The target was a DUF488 domain-containing protein from Chromobacteriaceae, with this sequence: MAIEIRLERVEGCRKPPAGAFLVDGKWPRGLPRSALAAGHWLPRVMPTEELVAWMRLQPLRWSTFCDIYWADMSNNPARWKPLLDAMELGGLVLLHSGEADERSPVRALADFLLARYRERHAEGAEA

The starting design was a helical minibinder of 90 residues: SRREAEEDLRRFRRLMRRVALKVSVSLAKKIANLLSILMDLAEEPPSPEKERRARRAARDLEELAKKVDPEDARDVLALARRLMRRVGRN

Computed backbone of the complex, before any changes:
Amino acid sequence: MAIEIRLERVEGCRKPPAGAFLVDGKWPRGLPRSALAAGHWLPRVMPTEELVAWMRLQPLRWSTFCDIYWADMSNNPARWKPLLDAMELGGLVLLHSGEADERSPVRALADFLLARYRERHAEGAEA
Amino acid sequence: SRREAEEDLRRFRRLMRRVALKVSVSLAKKIANLLSILMDLAEEPPSPEKERRARRAARDLEELAKKVDPEDARDVLALARRLMRRVGRN
């Protein structure tokens, strides 16, 4: 079955899609806490601003940025377990700040989660 | 040479994957940054400024290497020495 991670910008969002997770380190002004389900704000799952800034200085740093970020994620599964659980239930919406271009932090998160999902389902594949 | 640059990039990636699993993101980023500086300098023409920048990066790496496992520290410093030799050629 095809699984999809939808990336939605938090800017201008007054009513998030049902079940969305906010992956911004700061809570957006004007968004009431009731707009998201309990446990759906995950401020620690995104890469640090320092690491992102380092990556943006040179295009060749993207792969090393992902290596460092993904190592940190692998060492801290509690940060992203709710996201993987949402994927198991049929899909995931991530609310994030800024644009989701080809080298954005939220894309690195999405790629990490897709890899974890595929690993879990590869072991369950039947002959 | 282009071949040497590609080899050192592969060594760098393999090393950083291992190091990043054992240290903080901040420390991993600092080590990666300093090694990246040395790799960039190894591709530049020689100059006294290039040599000063390379020696500073190498000294900073020596200090950071004290904060990682001895095996990783040895490999970080070995890569740094390899890069310093390339910086000193030309």
């Amino acid at each position: 079955m095809a699984i999809e991670i939808r990336l939605e910008r938090v800017e201008g969002c007054r009513k998030p899609p049902a079940g969305a997770f906010l992956v911004d380190g700061k809570w957006p002004r004007g968004l009431p806490r009731s707009a998201l389900a309990a446990g759906h704000w995950l401020p620690r799952v995104m890469p640090t601003e320092e690491l992102v800034a380092w990556m943006r200085l040179q295009p060749l740093r993207w792969s090393t940025f992902c290596d460092i970020y993904w190592a940190d994620m692998s060492n801290n599964p509690a940060r992203w377990k709710p996201l993987l659980d949402a994927m198991e239930l049929g899909g995931l919406v991530l609310l994030h700040s800024g644009e989701a271009d080809e080298r954005s932090p939220v894309r690195a998160l999405a790629d990490f989660l897709l890899a974890r999902y595929r690993e879990r389902h590869a072991e369950g594949a039947e002959a | 040479s282009r071949r040497e640059a590609e080899e050192d990039l592969r060594r760098f990636r393999r090393l950083m994957r291992r190091v990043a699993l054992k240290v903080s993101v901040s420390l991993a980023k600092k080590i990666a940054n300093l090694l990246s500086i040395l790799m960039d300098l190894a591709e530049e023409p020689p100059s006294p400024e290039k040599e000063r920048r390379a020696r500073r990066a190498a000294r900073d790496l020596e200090e950071l290497a004290k904060k990682v496992d001895p095996e990783d520290a040895r490999d970080v410093l070995a890569l740094a020495r390899r890069l310093m030799r390339r910086v000193g050629r030309n």

The site lay mostly on target helices, with a nonpolar patch formed by target L51, W54 and I68 among polar and charged neighbors. From helix 2 of the binder, V25, A28, K29, A32 and N33 covered this patch, while K29 also paired with target E50 and D40 hydrogen-bonded to target Q58. From helix 1, F12, A20 and L21 rested on target T64, I68 and A71, respectively, and R13 and R17 formed salt bridges with target D67.

Every structure and effect on binding described here was computed, not measured. Each step made a change to the best design so far, called the reference, and was judged against it. Residues belong to the binder unless marked as the target's.

In step 1, N33H made the design far more likely to bind, by the model. The asparagine on helix 2 had lain against target W54 and hydrogen-bonded to it, and histidine did the same. The contacts alone therefore did not explain the gain, although a flat imidazole ring may fit against an indole better than a small amide does. N33H was carried forward into the reference.

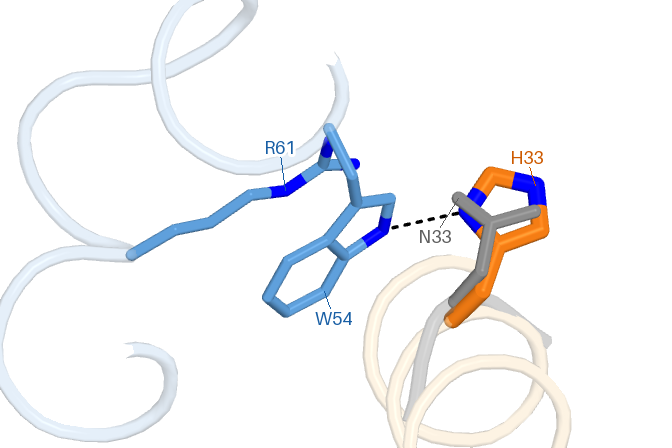
N33H beside target W54 and R61, with the old side chain in gray, the new one in orange and target residues in blue. In every panel, a dashed line is a polar contact in that particular model; the discussion ignores those that don't recur across predictions.

Step 2, V25L, ranked far lower and was dropped. Valine on helix 2 had fitted among target L51, I68 and D72, whereas the leucine variant could not be placed on the target with confidence. Leucine is also nonpolar, but it is longer and branches farther from the backbone, so a mismatch of shape was a plausible cause.

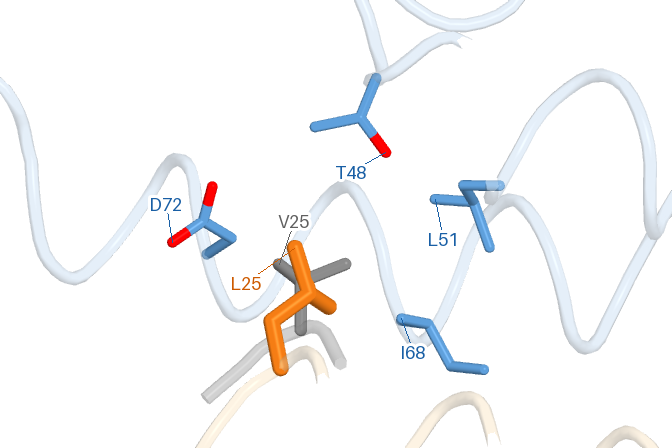
V25L with target T48, L51, I68 and D72.

With A32S in step 3, the modelled interface deteriorated sharply. The alanine methyl on helix 2 had touched target W54, and the variant had no reliable binding geometry. Serine adds little bulk, but its hydroxyl is costly to take out of water without a hydrogen-bond partner, which may have been the trouble beside this ring. Alanine stayed.

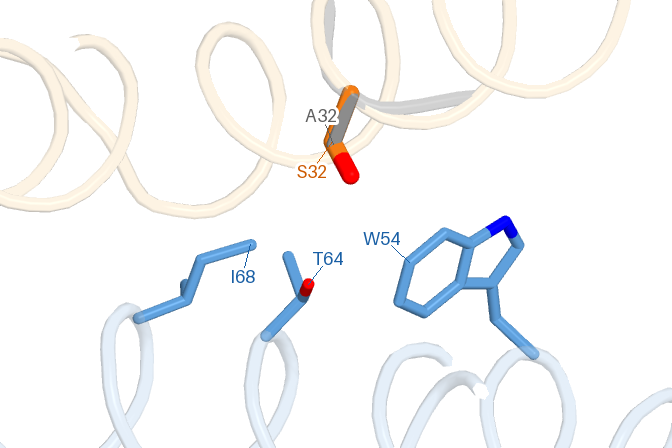
A32S laid onto the reference pose, with target W54, T64 and I68.

R13L, in step 4, left the design far less likely to bind, by the model. Arginine on helix 1 had contacted target S63, hydrogen-bonded to it and formed a salt bridge with target D67. No dependable pose emerged for the variant. Leucine offers neither a charge nor side-chain hydrogen bonds, and probably suited this polar edge poorly. The change was not kept.

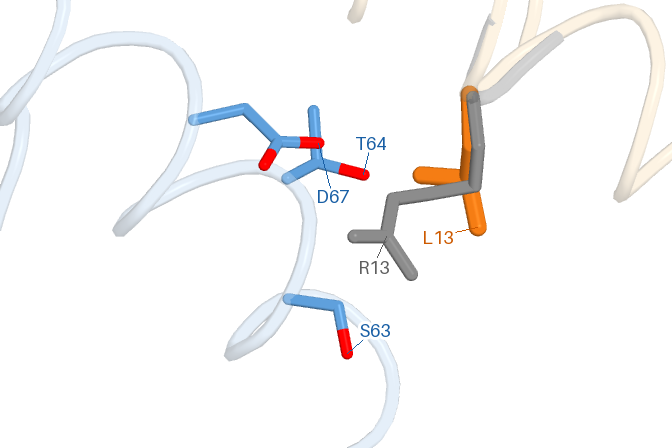
R13L superimposed on the reference pose, near target S63, T64 and D67.

Step 5 tried A28Y, which ranked far below the reference and was discarded. Alanine had sat directly against target I68, and with tyrosine the binder's placement became uncertain. An alanine at an interface often marks a spot where two helices approach closely, so a large phenol ring may have had nowhere to go.

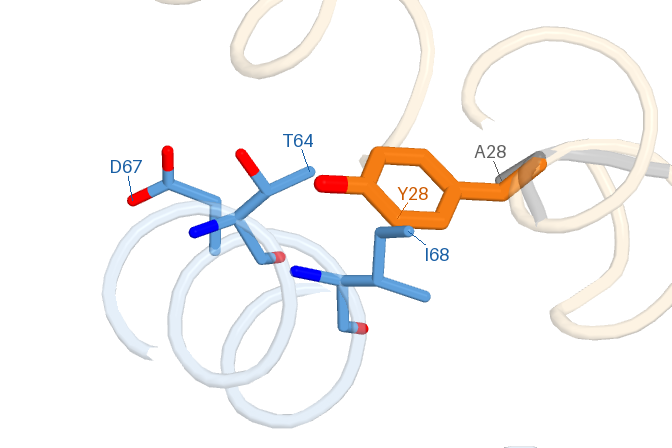
A28Y overlaid on the reference pose, alongside target T64, D67 and I68.

In step 6, D40H caused a large deterioration of the modelled interface. Aspartate, farther along helix 2, had hydrogen-bonded to Q58 in a target loop. Histidine can form hydrogen bonds too, but the variant gave no trustworthy complex in which to look for one. The reach or negative charge of the carboxylate may have mattered, and D40 remained.

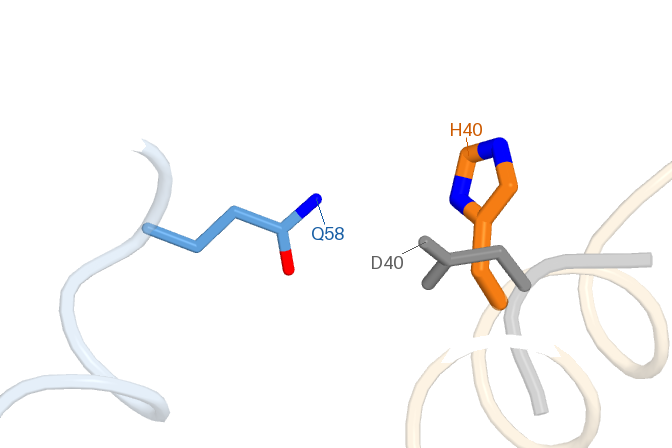
D40H next to target Q58.

The change in step 7 was R17V, and it ranked far lower. Arginine on helix 1 had lain along target D67 and paired with its charge, while the valine variant found no well-defined pose. A short, neutral side chain cannot replace that salt bridge, and valine also favors helices less than arginine does. Either could have contributed. The reference kept R17.

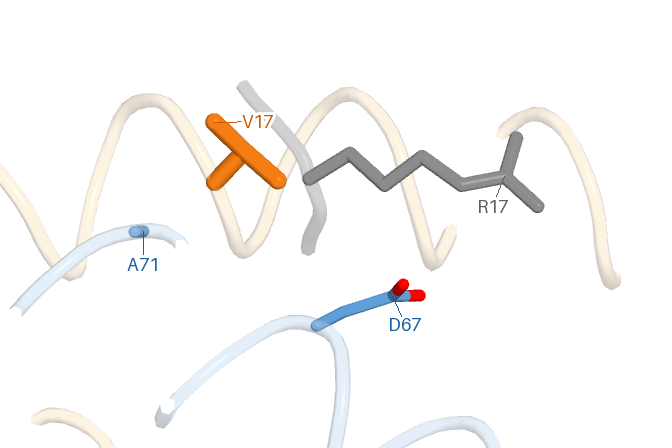
R17V with target D67 and A71.

Step 8, H33Y, was far less likely to bind, by the model, and histidine was retained. H33 had provided both ring contact and a hydrogen bond to target W54. The tyrosine variant could not be positioned reliably, so its contacts were unknown. Being aromatic was evidently not sufficient here, and the extra length or polarity of the hydroxyl tip may have interfered.

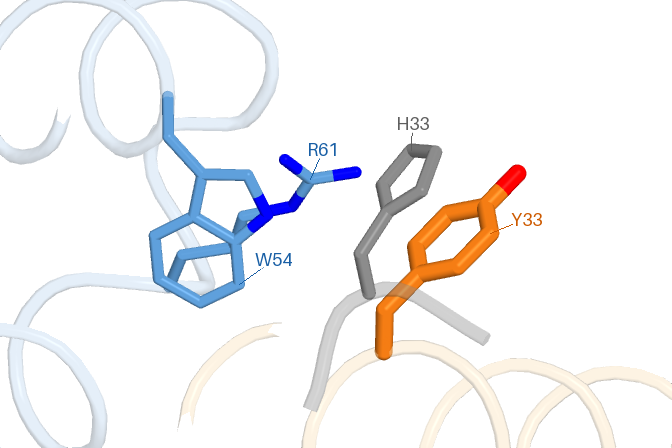
H33Y beside target W54 and R61.

D40G, in step 9, ranked far lower and was set aside. Glycine removed the side chain that had bonded to target Q58, and the arrangement of the complex became uncertain. It may also have loosened helix 2. Since histidine had fared badly here too, the simplest shared explanation was the loss of the carboxylate.

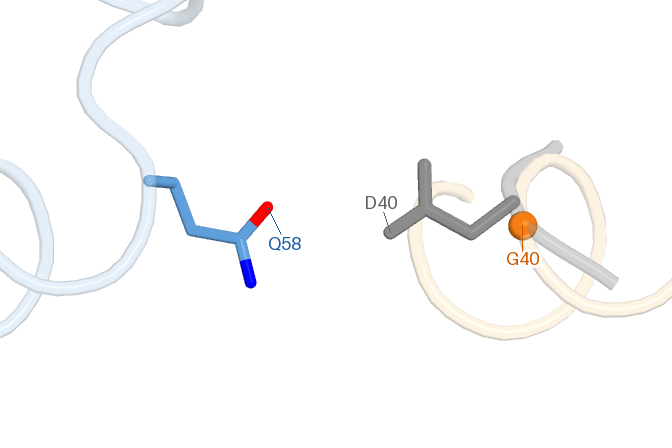
D40G near target Q58.

With K29T in step 10, the modelled interface improved. Lysine on helix 2 had stretched across target E50, L51 and W54, forming a salt bridge with the glutamate. Threonine kept the contacts with target L51 and W54, and neighboring K30 took over the bridge to target E50. Elsewhere, M16 met target T64 and D40 paired with target R61. A compact side chain may have let the helices settle more closely while a neighbor supplied the charge. K29T joined N33H in the reference.

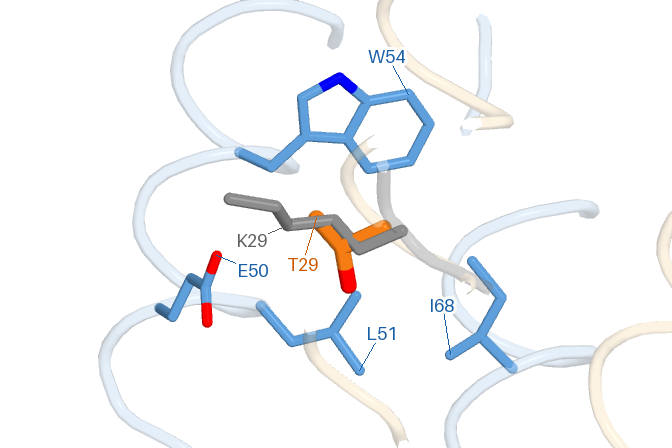
K29T among target E50, L51, W54 and I68.

Step 11 introduced M39W, which ranked lower than this new reference. Methionine on helix 2 had only grazed target R61, and tryptophan lay against it more fully. Aromatic rings often pair well with arginine, so the contacts did not account for the decline. More contact was no guarantee of a better prediction, and methionine stayed.

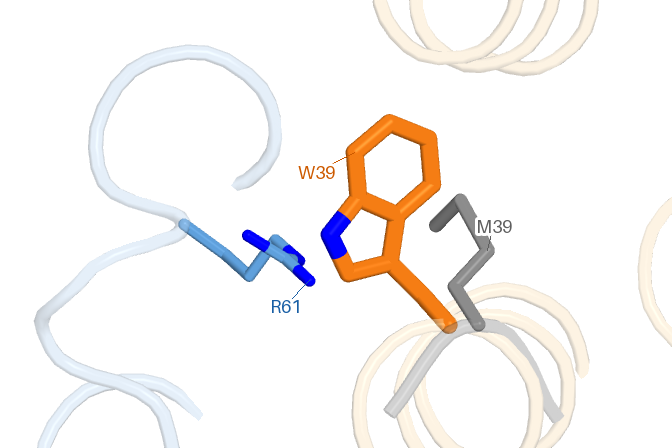
M39W next to target R61.

In step 12, R17I made the modelled interface deteriorate greatly. Isoleucine still touched target D67 but could not form arginine's salt bridge, and A28 lost its contact with target I68. Together with R17V, this suggested that the position needed a charged partner for the aspartate, although both replacements were also beta-branched and their shape might have played a part. R17 was kept.

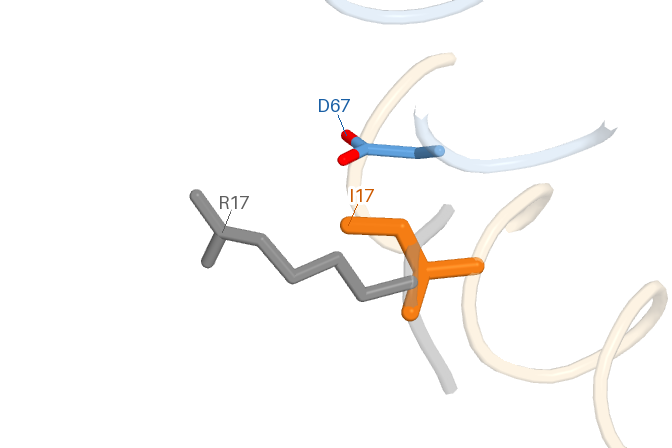
R17I beside target D67.

L9D, in step 13, made the design more likely to bind, by the model. Leucine on helix 1 had scarcely reached target R61, whereas aspartate formed a salt bridge with it. F12 gained contacts with target W54 and R61, and S36 gained a hydrogen bond to target W54. In exchange, R13 let go of target S63 and V25 of target L51. Matching the arginine's charge, with the added contacts around it, apparently outweighed those losses. The reference became L9D/K29T/N33H.

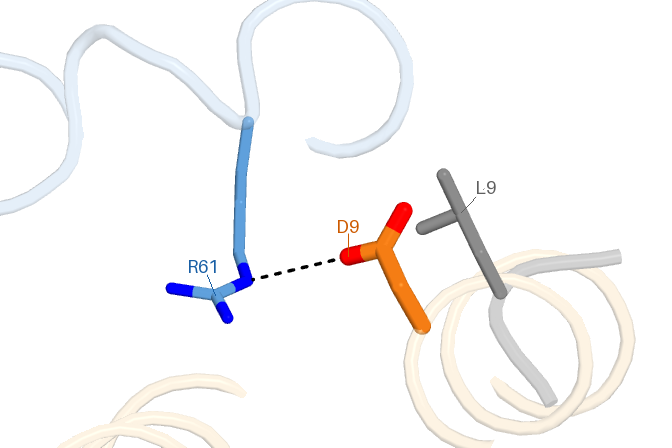
L9D with target R61.

Step 14, A28V, ranked about level with the reference. Valine touched target I68 just as alanine had. R13 picked up contact with target S63 and a salt bridge to target D67, while R17 lost its own bridge to that aspartate. There seemed to be room for modest growth at position 28, though not for the tyrosine tried earlier. With no clear gain, the change was not adopted.

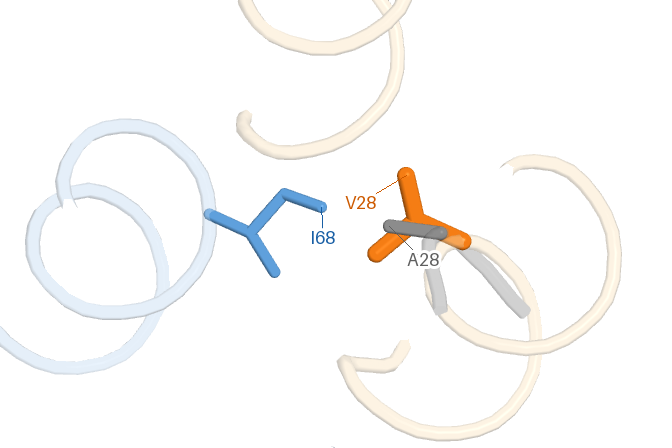
A28V next to target I68.

After A32L in step 15, the modelled interface was about as good as before. Leucine kept the contact with target W54 and also reached target I68. R13 engaged target S63 and D67, and M16 shifted from target T64 to I68, but F12 left target W54 and S26 lost a hydrogen bond to target E50. These gains and losses may have cancelled. Set beside A32S, the result suggested that nonpolar character mattered more here than small size. The reference kept alanine.

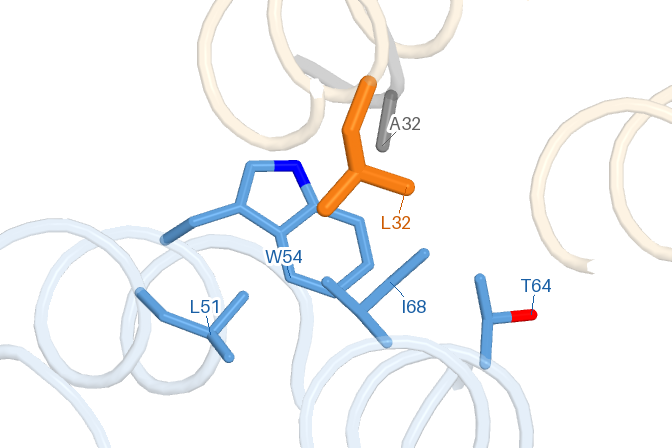
A32L among target L51, W54, T64 and I68.

In step 16, G88R left the design about equally likely to bind, by the model. This position on helix 4 made no consistent contact with the target as either glycine or arginine. Even a large change in size and charge can pass unnoticed away from the interface, as it seemed to here. It was not carried forward.

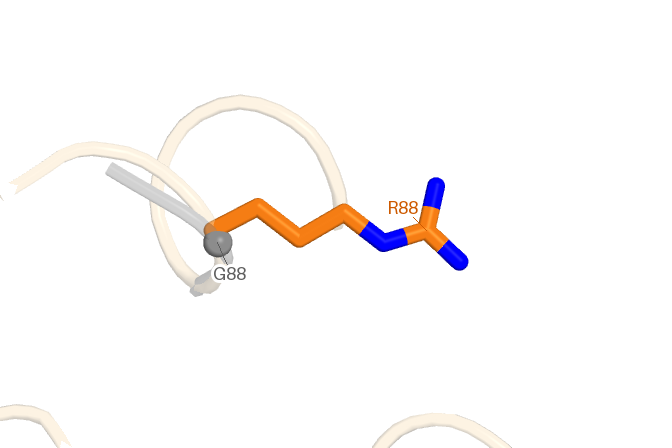
G88R, with no target residue near enough to be drawn.

T29M, in step 17, ranked lower and was dropped. In the current reference, threonine touched target E50 and L51, and methionine added target W54. V25 regained target L51 and H33 its hydrogen bond to target W54, but F12 came away from target W54 and R61, and S26 lost its bond to target E50. Both lysine and methionine had now ranked below threonine, suggesting that a long side chain here disturbed the fit elsewhere.

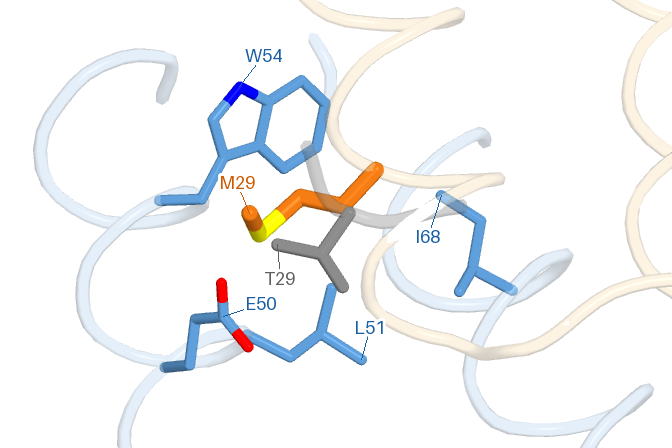
T29M with target E50, L51, W54 and I68.

With S36L in step 18, the modelled interface deteriorated. Serine on helix 2 had hydrogen-bonded to target W54 and nestled against target Q58 and R61. Leucine touched the tryptophan and arginine but lost the hydrogen bond and the glutamine contact. R13, V25 and T29 gained contacts, while F12 parted from target W54 and R61, and M16 from target T64. A small polar residue appeared to suit this spot better, and serine remained.

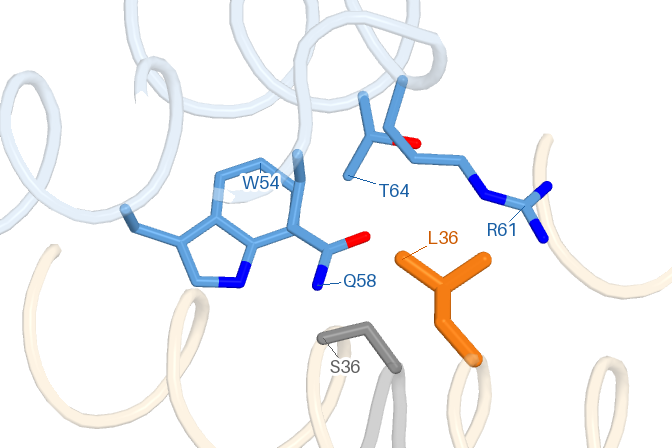
S36L among target W54, Q58, R61 and T64.

Step 19 tried H33F, which ranked about the same and was not adopted. Histidine in this reference rested on target W54 without a hydrogen bond, and phenylalanine did likewise. This supported the idea that ring packing lay behind the gain from N33H. It also pointed to the hydroxyl as tyrosine's liability, although H33Y had been tested on an earlier reference.

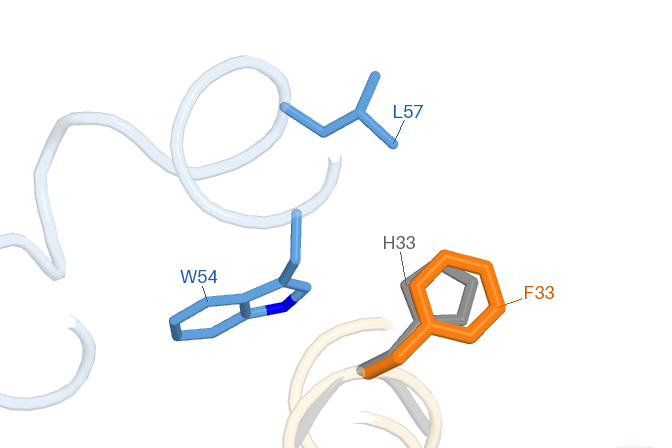
H33F beside target W54 and L57.

The best design overall was L9D/K29T/N33H, which ranked far higher than the start and had a confidently predicted interface. Its sequence was: SRREAEEDDRRFRRLMRRVALKVSVSLATKIAHLLSILMDLAEEPPSPEKERRARRAARDLEELAKKVDPEDARDVLALARRLMRRVGRN

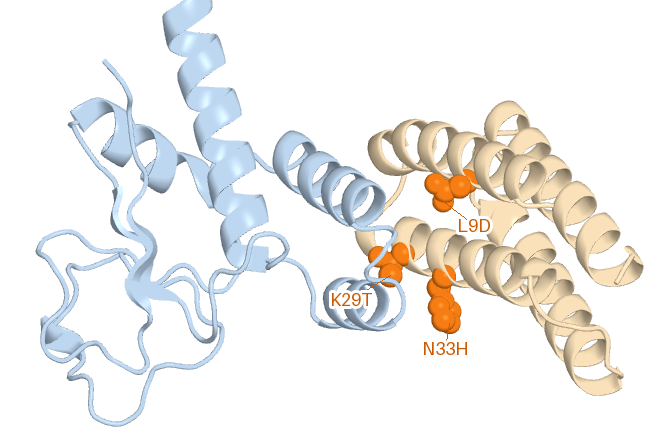
The whole final complex, with the target in pale blue, the binder in pale orange and the side chains that differ from the start as orange spheres.

Across the nonpolar patch of this target, the predictions favored a closely fitted helix 2. Target W54 was best served by a histidine or phenylalanine ring at binder position 33, a nonpolar alanine or leucine at 32 and a small hydrogen-bonding serine at 36. Toward target L51 and I68, compact side chains were preferred: valine at 25, alanine or valine at 28 and threonine at 29. F12, M16, A20 and L21 extended the packing from helix 1, though none of them was varied.

Around that patch, the predictions favored complementary charges. Aspartates at 9 and 40 paired with target R61, the latter also bonding to target Q58, and arginine at 17 paired with target D67. S26 and K30, also never varied, met target E50. Arginine was preferred to leucine at 13, although its contacts came and went. By the model, the things to avoid were removing the charges at 13, 17 or 40, placing tyrosine at 28 or 33 or serine at 32, and using larger side chains at 25, 29, 36 or 39, even where they added contact with the target.